Student: The target is a DUF1801 domain-containing protein from an unclassified Pedobacter.

Its sequence is: MNKEVTVLLDEINHPLRAQIEELRAIILSAAPSMEENIKWNGPNYQHLDRDRVTLKVQPAKDFHLILHAGTRIRSEPIDHQTVDPGRLFTWKSNDRGILQIKNAAGFDECKAQLGGIIGRWIKATEVF

The starting minibinder is: QRRPPDEPITAARLARLVRDYNPEMARALAGLPPDAEITAEAFREMAIHFDLPPEEAERVLAAQ

Tutor: All structures and binding effects discussed here are computed rather than measured.

Student: The first candidate is Ile38Phe, in the binder's second strand, where isoleucine makes no lasting contact with the target. Which way does affinity shift?

Tutor: Neither way; predicted affinity is about the same. The new ring rests against the target's Trp40, but that contact apparently adds little. The starting design remains the parent sequence, on which the next candidate is built.

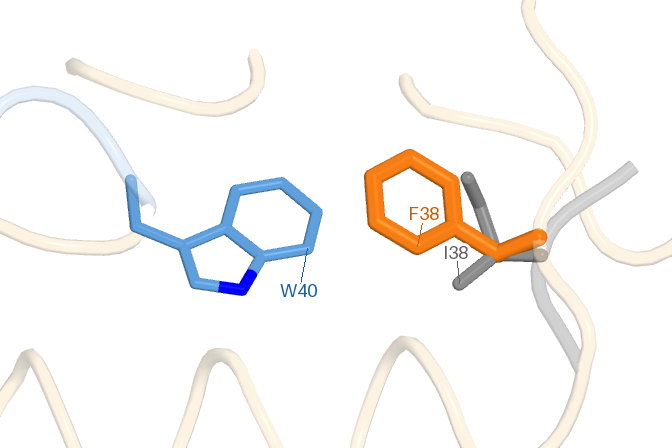
Ile38Phe is shown near target Trp40, with the old side chain gray, the new one orange and the target's residues blue. Dashes in these pictures mark polar contacts in a single prediction; the text follows the consensus of the predictions, so the two can differ.

Student: Next come Leu32Arg in a loop and Glu45Met and Met46Arg in helix 3. All three old residues touch target Trp40, Leu32 only faintly. Glu45 also hydrogen-bonds to it and forms a salt bridge with target Lys39, though it lies near the target's like-charged Asp51. Is this an improvement?

Tutor: No, it is predicted to be a large step backward, with no reliable binding arrangement. Losing the salt bridge while bringing positive charges toward Lys39 could be responsible, but the three effects cannot be separated.

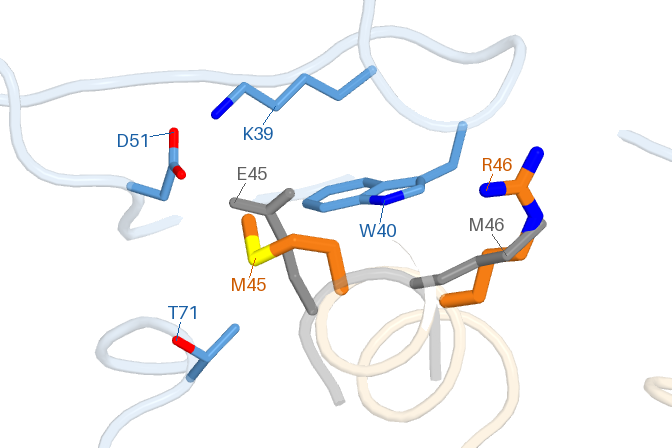
Glu45Met and Met46Arg are shown with target Lys39, Trp40, Asp51 and Thr71.

Student: What do Glu24Gly, Met46Leu and His49Phe do to binding strength? Glu24, in helix 2, touches target Pro59, and Met46 touches Trp40. His49, in helix 3, lies against the target's Lys39, Trp40, Asn44 and Thr54, hydrogen-bonding to the threonine.

Tutor: Predicted binding strength falls sharply, and the binder has no convincing placement. Glycine may loosen helix 2, or phenylalanine may fit poorly where histidine sits.

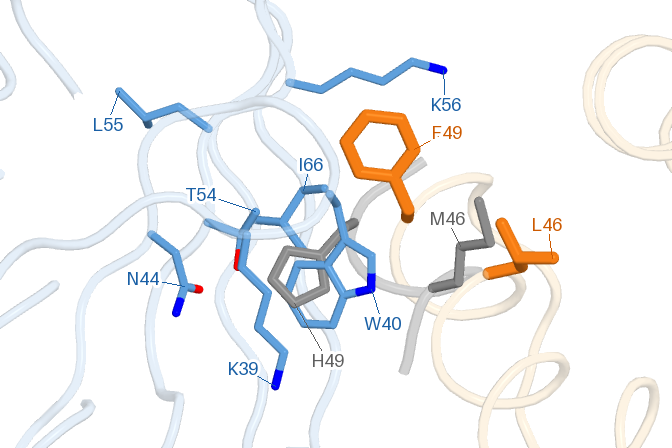
His49Phe and Met46Leu are shown with target Lys39, Trp40, Asn44, Thr54, Leu55, Lys56 and Ile66.

Student: Where does affinity go with Glu24Lys, Glu45Met and Asp51Asn? Glu24 meets target Pro59, and Glu45 pairs with target Lys39. The binder's own Asp51, in the loop after helix 3, hydrogen-bonds to target His64 and touches Ile98.

Tutor: Steeply downward, by prediction. There is no trustworthy complex to inspect, but removing three negative charges may weaken attraction to a site containing lysine and arginine.

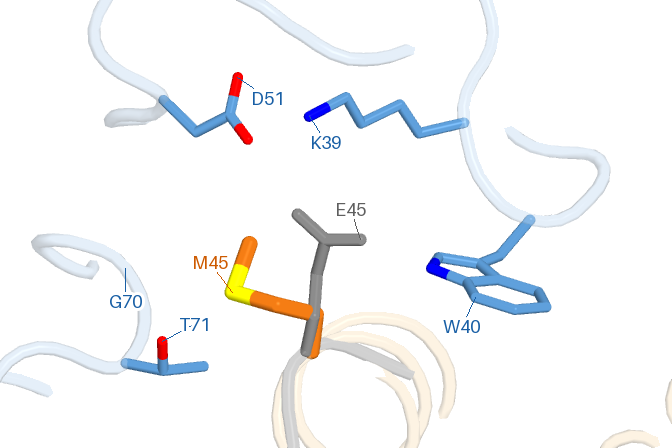
Glu45Met is overlaid on the parent's pose, with target Lys39, Trp40, Asp51, Gly70 and Thr71.

Student: Does Asp51Gly alone improve on the parent sequence? It replaces that same loop residue beside target His64 and Ile98.

Tutor: No, it is computed to be far worse, with no dependable fit. Glycine offers those residues no side chain and makes a loop more flexible, either of which could explain the loss.

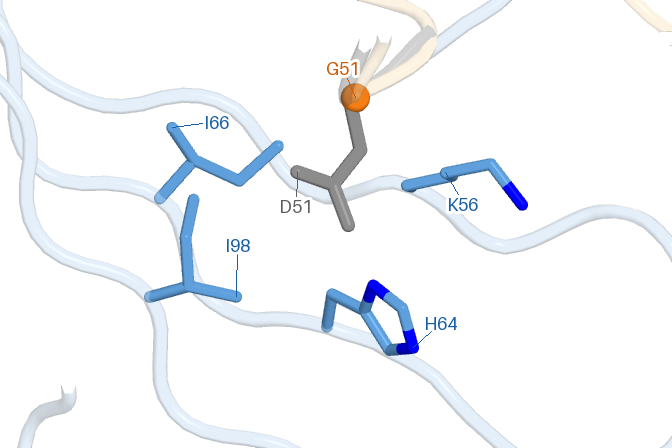
Asp51Gly is overlaid on the parent's pose, with target Lys56, His64, Ile66 and Ile98.

Student: How do Glu24Arg and Ala47Tyr affect binding? Glu24 contacts target Pro59, while Ala47, in helix 3, just grazes target Arg96.

Tutor: Binding is expected to weaken greatly, and the binder's position becomes uncertain. The arginine might be repelled by the target's nearby Lys56, or tyrosine might be too large for an alanine's space.

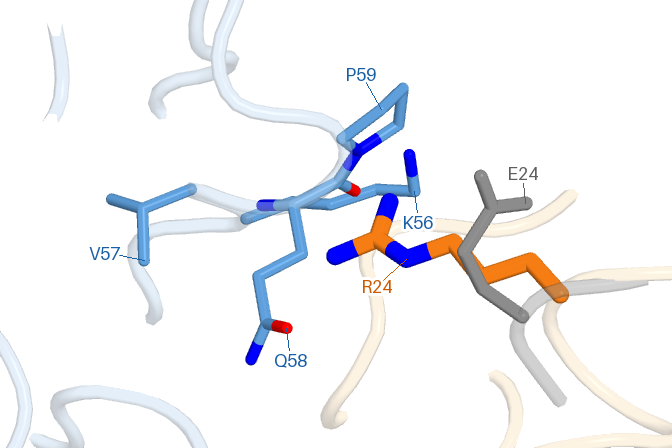
Glu24Arg is overlaid on the parent's pose, with target Lys56, Val57, Gln58 and Pro59.

Student: In helix 3, Ile48 sits against target His68, Gly70 and Arg96, and Phe50 brushes target Trp40 and Lys56. Which way do Ile48Leu and Phe50Met move affinity?

Tutor: Predicted affinity drops a long way, leaving no credible bound structure. Both replacements remain hydrophobic, which suggests that shape matters at one or both positions.

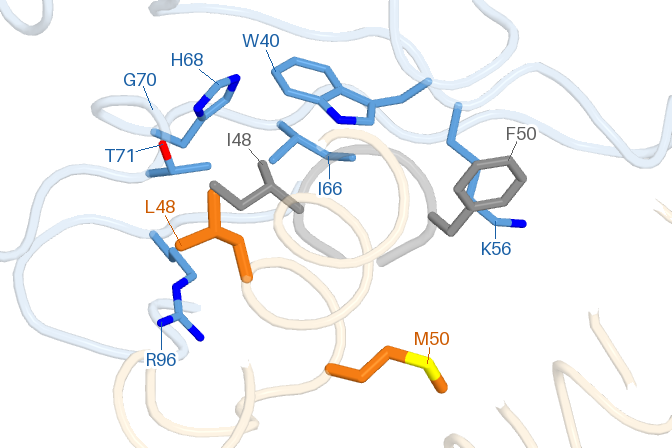
Ile48Leu and Phe50Met are shown with target Trp40, Lys56, Ile66, His68, Gly70, Thr71 and Arg96.

Student: Is Asp51Leu an improvement? The parent sequence still has its aspartate hydrogen-bonded to target His64 and touching Ile98.

Tutor: Yes, a large predicted improvement. Leucine nestles among the target's Lys56, His64, Ile66 and Ile98. Elsewhere, binder His49 gains a hydrogen bond to the backbone of target Lys39, and Glu24 leaves target Pro59. The isoleucines probably make this patch better suited to a substantial nonpolar side chain than to aspartate, asparagine or glycine. This candidate becomes the parent sequence.

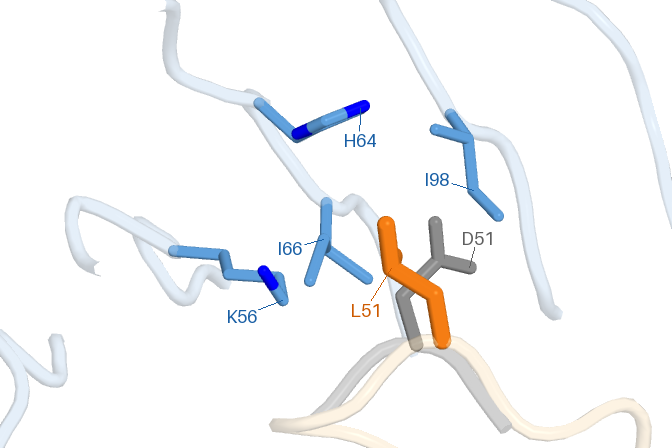
Asp51Leu is shown with target Lys56, His64, Ile66 and Ile98.

Student: What is the impact of Met46Gly with Pro54Arg? Met46 leans on target Trp40, and Pro54, in helix 4, on target Arg96.

Tutor: Modelled binding strength increases, and both are carried forward. Arg54 forms a salt bridge with target Asp95 and touches Ile73 and Arg96, despite the latter's like charge. Gly46 hardly reaches Trp40, but binder Leu29 now touches that ring and the backbone of Ala42 hydrogen-bonds to it. Glu45 picks up target Thr71, while Leu52 loses its backbone hydrogen bond to target Arg96. The gain could come from the new charge pair, the rearrangement around Trp40, or both.

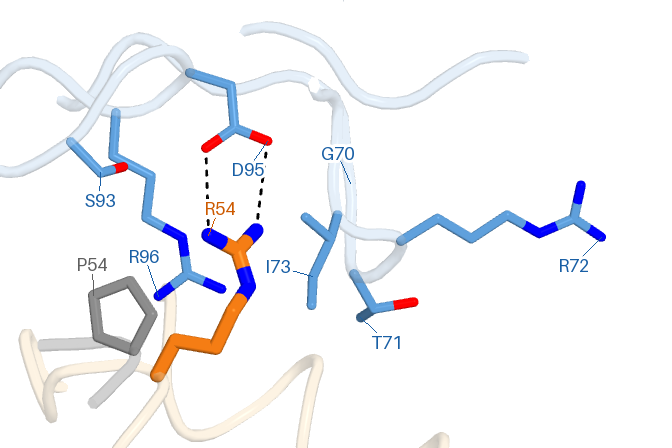
Pro54Arg is shown with target Gly70, Thr71, Arg72, Ile73, Ser93, Asp95 and Arg96.

Student: Glu45 now pairs with target Lys39 and touches Thr71, while Phe50 rests on target Trp40. How does affinity shift with Glu45Phe and Phe50Pro?

Tutor: It is expected to fall heavily, and no clear binding mode emerges. Phenylalanine cannot keep the salt bridge, and proline both removes an aromatic ring and tends to disrupt a helix, so either could be at fault.

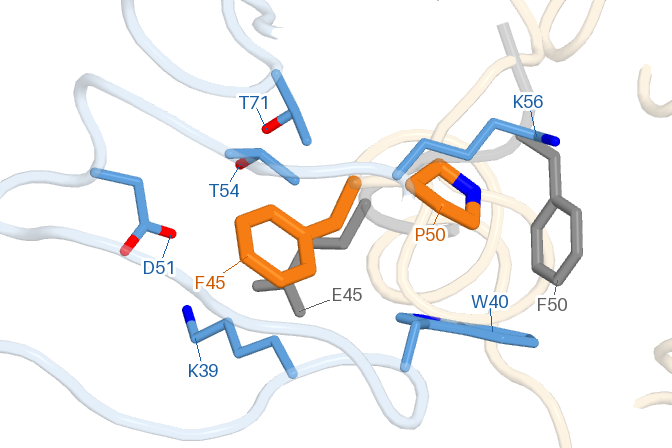
Glu45Phe and Phe50Pro are overlaid on the parent's pose, with target Lys39, Trp40, Asp51, Thr54, Lys56 and Thr71.

Student: Do Gln1His, Pro8Thr and His49Met improve on the parent sequence? Gln1, at the chain's start, and Pro8, in strand 1, have no stable target contacts. His49 hydrogen-bonds to the backbone of target Lys39 and also touches Trp40, Asn44 and Thr54.

Tutor: Yes, predicted binding improves, and all three enter the parent sequence. Met49 lies against target Trp40, Gly42, Thr54, Leu55 and Lys56. Binder Leu52 regains its backbone bond to Arg96, and Glu45 settles against Lys39, while Glu45 and Ile48 lose contact with target Thr71, and Arg54 with Arg96. Flexible methionine may suit this surface of strands better than a rigid ring. His1 and Thr8 still lack steady contacts, though an indirect contribution cannot be excluded.

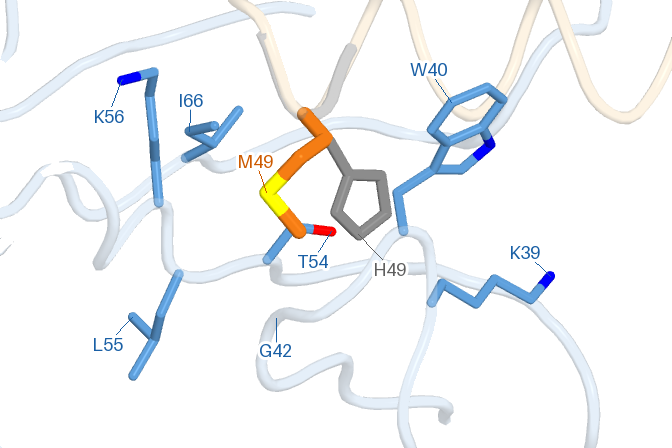
His49Met is shown with target Lys39, Trp40, Gly42, Thr54, Leu55, Lys56 and Ile66.

Student: What happens to binding with Glu41Asp, Phe43Val and Glu56Ala? In helix 3, Glu41 hydrogen-bonds to target Thr71 and Phe43 skims target Trp40. Glu56, in helix 4, has no regular partner on the target.

Tutor: Computed binding strength decreases greatly, with no well-defined complex. The modest contacts involved do not readily explain this. Perhaps shrinking Phe43 disturbs the binder's own fold.

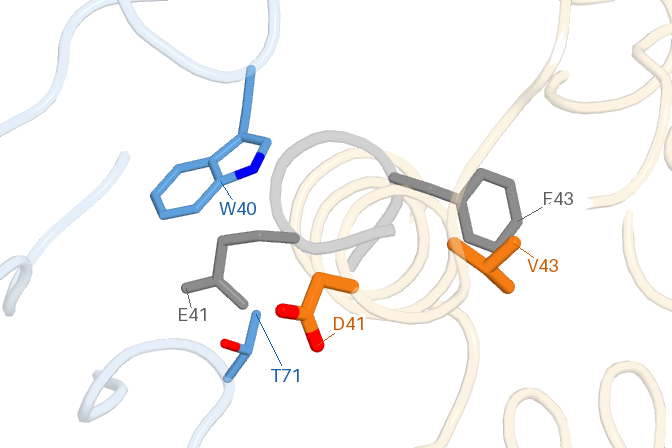
Glu41Asp and Phe43Val are shown with target Trp40 and Thr71.

Student: In which direction do Glu24Trp, Glu41Asn and Glu45Asp take affinity? Glu24 now forms a salt bridge with target Lys56, Glu41 bonds to Thr71, and Glu45 pairs with Lys39.

Tutor: Far downward in the prediction, and the binder cannot be placed reliably. Tryptophan cannot form the bridge to Lys56, and the shorter aspartate may struggle to reach Lys39, but no single replacement can be blamed.

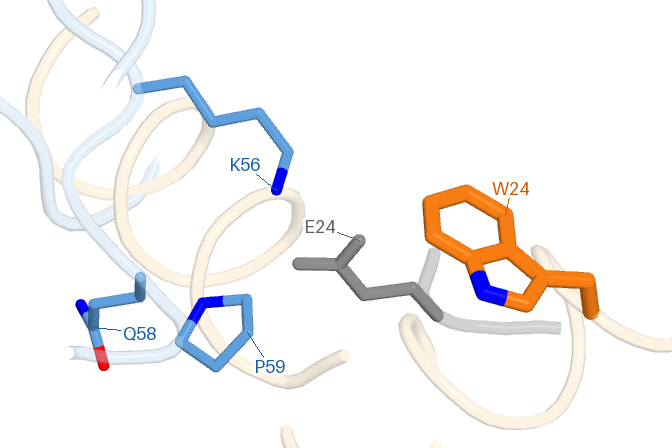
Glu24Trp is overlaid on the parent's pose, with target Lys56, Gln58 and Pro59.

Student: Is the candidate with Met25Phe, Asp35Gly and Ala63Gln an improvement? Met25, in helix 2, touches target Trp40. Neither Asp35, in a loop, nor Ala63, in helix 4, steadily contacts the target.

Tutor: No, it is predicted to be on par, so the parent sequence stays. Phe25 keeps the Trp40 contact, and binder Ile38 joins it. Again, further contact with that ring seems to add little.

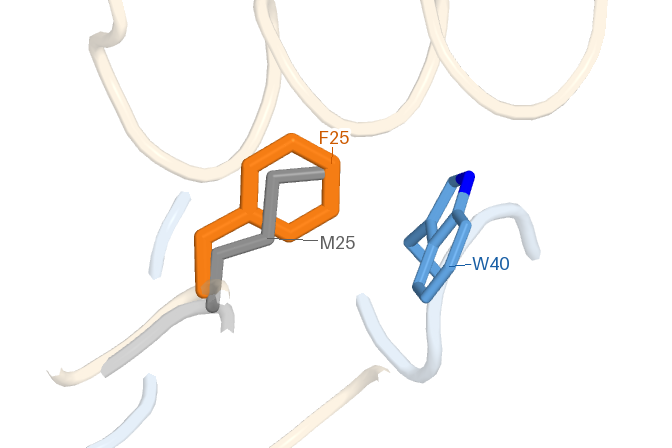
Met25Phe is shown with target Trp40.

Student: How does Arg59Lys affect binding strength? This helix 4 arginine has no persistent target contact.

Tutor: Modelled binding is essentially unaffected, and the replacement is not kept. Lysine preserves the charge and also stays off the interface, which probably explains the result.

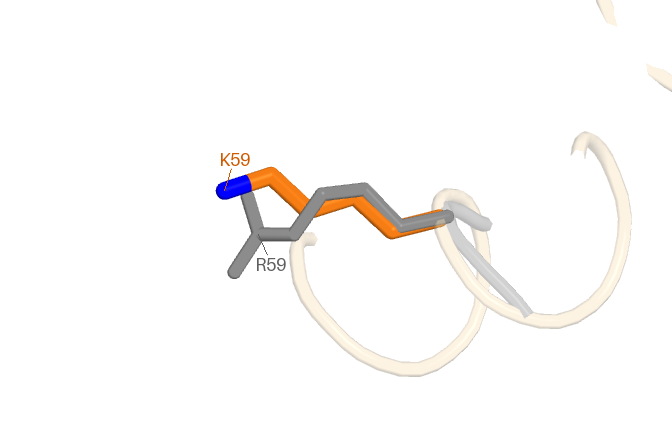
Arg59Lys is shown with no target residue near enough to draw.

Student: Which way does affinity move with Ala42Met, Phe50Ile and Leu52Arg? In helix 3, Ala42 bonds through its backbone to target Trp40, which Phe50 also touches. Leu52, in the following loop, makes a backbone bond to target Arg96.

Tutor: Strongly downward, according to the prediction, with no settled docking position. Backbone bonds need not depend on side chain identity, but extra bulk at 42, a lost ring at 50 or a charge at 52 could distort the structure that positions them.

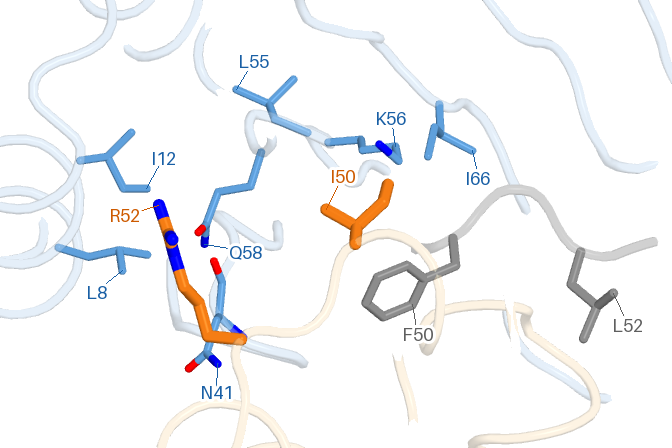
Phe50Ile and Leu52Arg are overlaid on the parent's pose, with target Leu8, Ile12, Asn41, Leu55, Lys56, Gln58 and Ile66.

Student: Does Glu41Asp by itself improve on the parent sequence? The glutamate touches and hydrogen-bonds to target Thr71.

Tutor: No, computed binding is about level, and Glu41 stays. Aspartate keeps both interactions despite being shorter. This suggests that the earlier loss with Glu41Asp, Phe43Val and Glu56Ala depends on one or both of the other replacements.

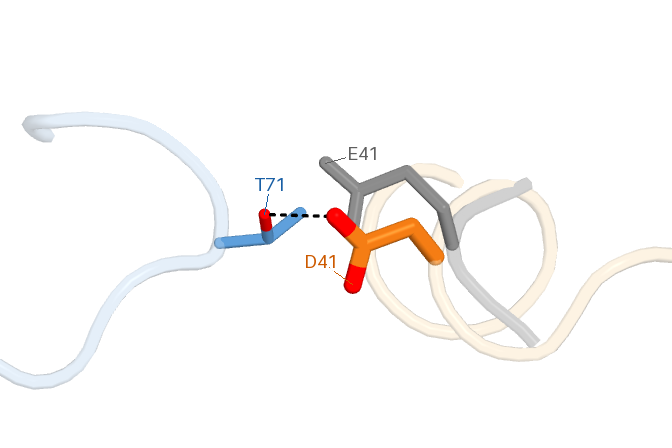
Glu41Asp is shown with target Thr71.

Student: What does Met49Tyr do to binding strength? The methionine contacts target Trp40, Gly42, Thr54, Leu55 and Lys56.

Tutor: Predicted binding weakens severely, and no convincing complex forms. The space seems to accept methionine or the smaller histidine ring, but not a large, rigid tyrosine. The candidate containing His49Phe agrees with that reading, although it carries other changes.

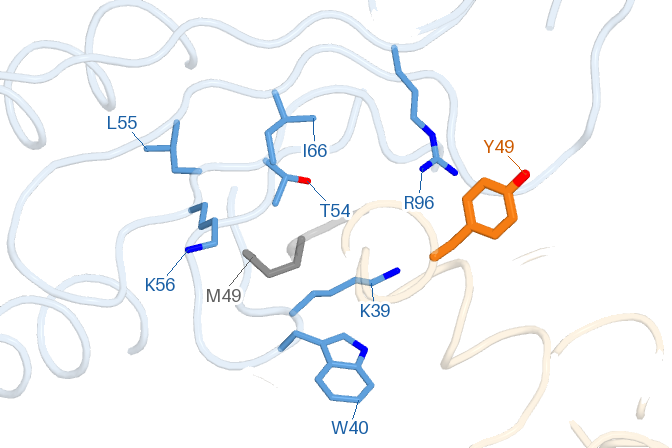
Met49Tyr is overlaid on the parent's pose, with target Lys39, Trp40, Thr54, Leu55, Lys56, Ile66 and Arg96.

Student: Which design is best overall?

Tutor: The one carrying Gln1His, Pro8Thr, Met46Gly, His49Met, Asp51Leu and Pro54Arg. It is predicted to bind far better than the start, with a confidently modelled interface.

Its sequence is: HRRPPDETITAARLARLVRDYNPEMARALAGLPPDAEITAEAFREGAIMFLLPREEAERVLAAQ

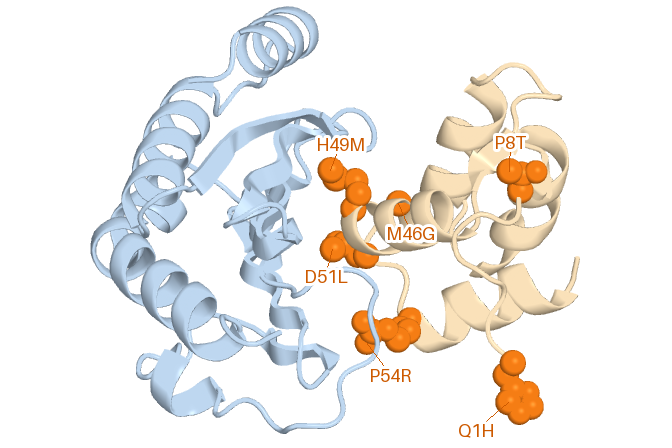
The whole final complex is shown with the target pale blue, the binder pale orange and side chains that differ from the start as orange spheres.

Student: What does this target want from a binder?

Tutor: The predictions favor a nonpolar center built on helix 3 and the following loop. The clearest evidence is for leucine at binder position 51, facing target His64, Ile66 and Ile98. Beside it, the best design puts flexible Met49 across the target's strands and Ile48 against His68, Gly70 and Arg96. Binder Met25, Leu29 and Phe50 surround target Trp40, and the backbones of Ala42 and Leu52 supply hydrogen bonds.

Around that center, they favor complementary polar groups: binder Glu45 with target Lys39, Glu24 with target Lys56, and Arg54 with target Asp95, although none of these is varied alone. Either glutamate or aspartate at 41 serves target Thr71.

They argue against glycine at 51 and tyrosine at 49. Less directly, since the evidence comes from combined replacements, they discourage giving up Glu24, Glu45 or Phe50, and they show little reward for adding aromatic rings at 25 or 38.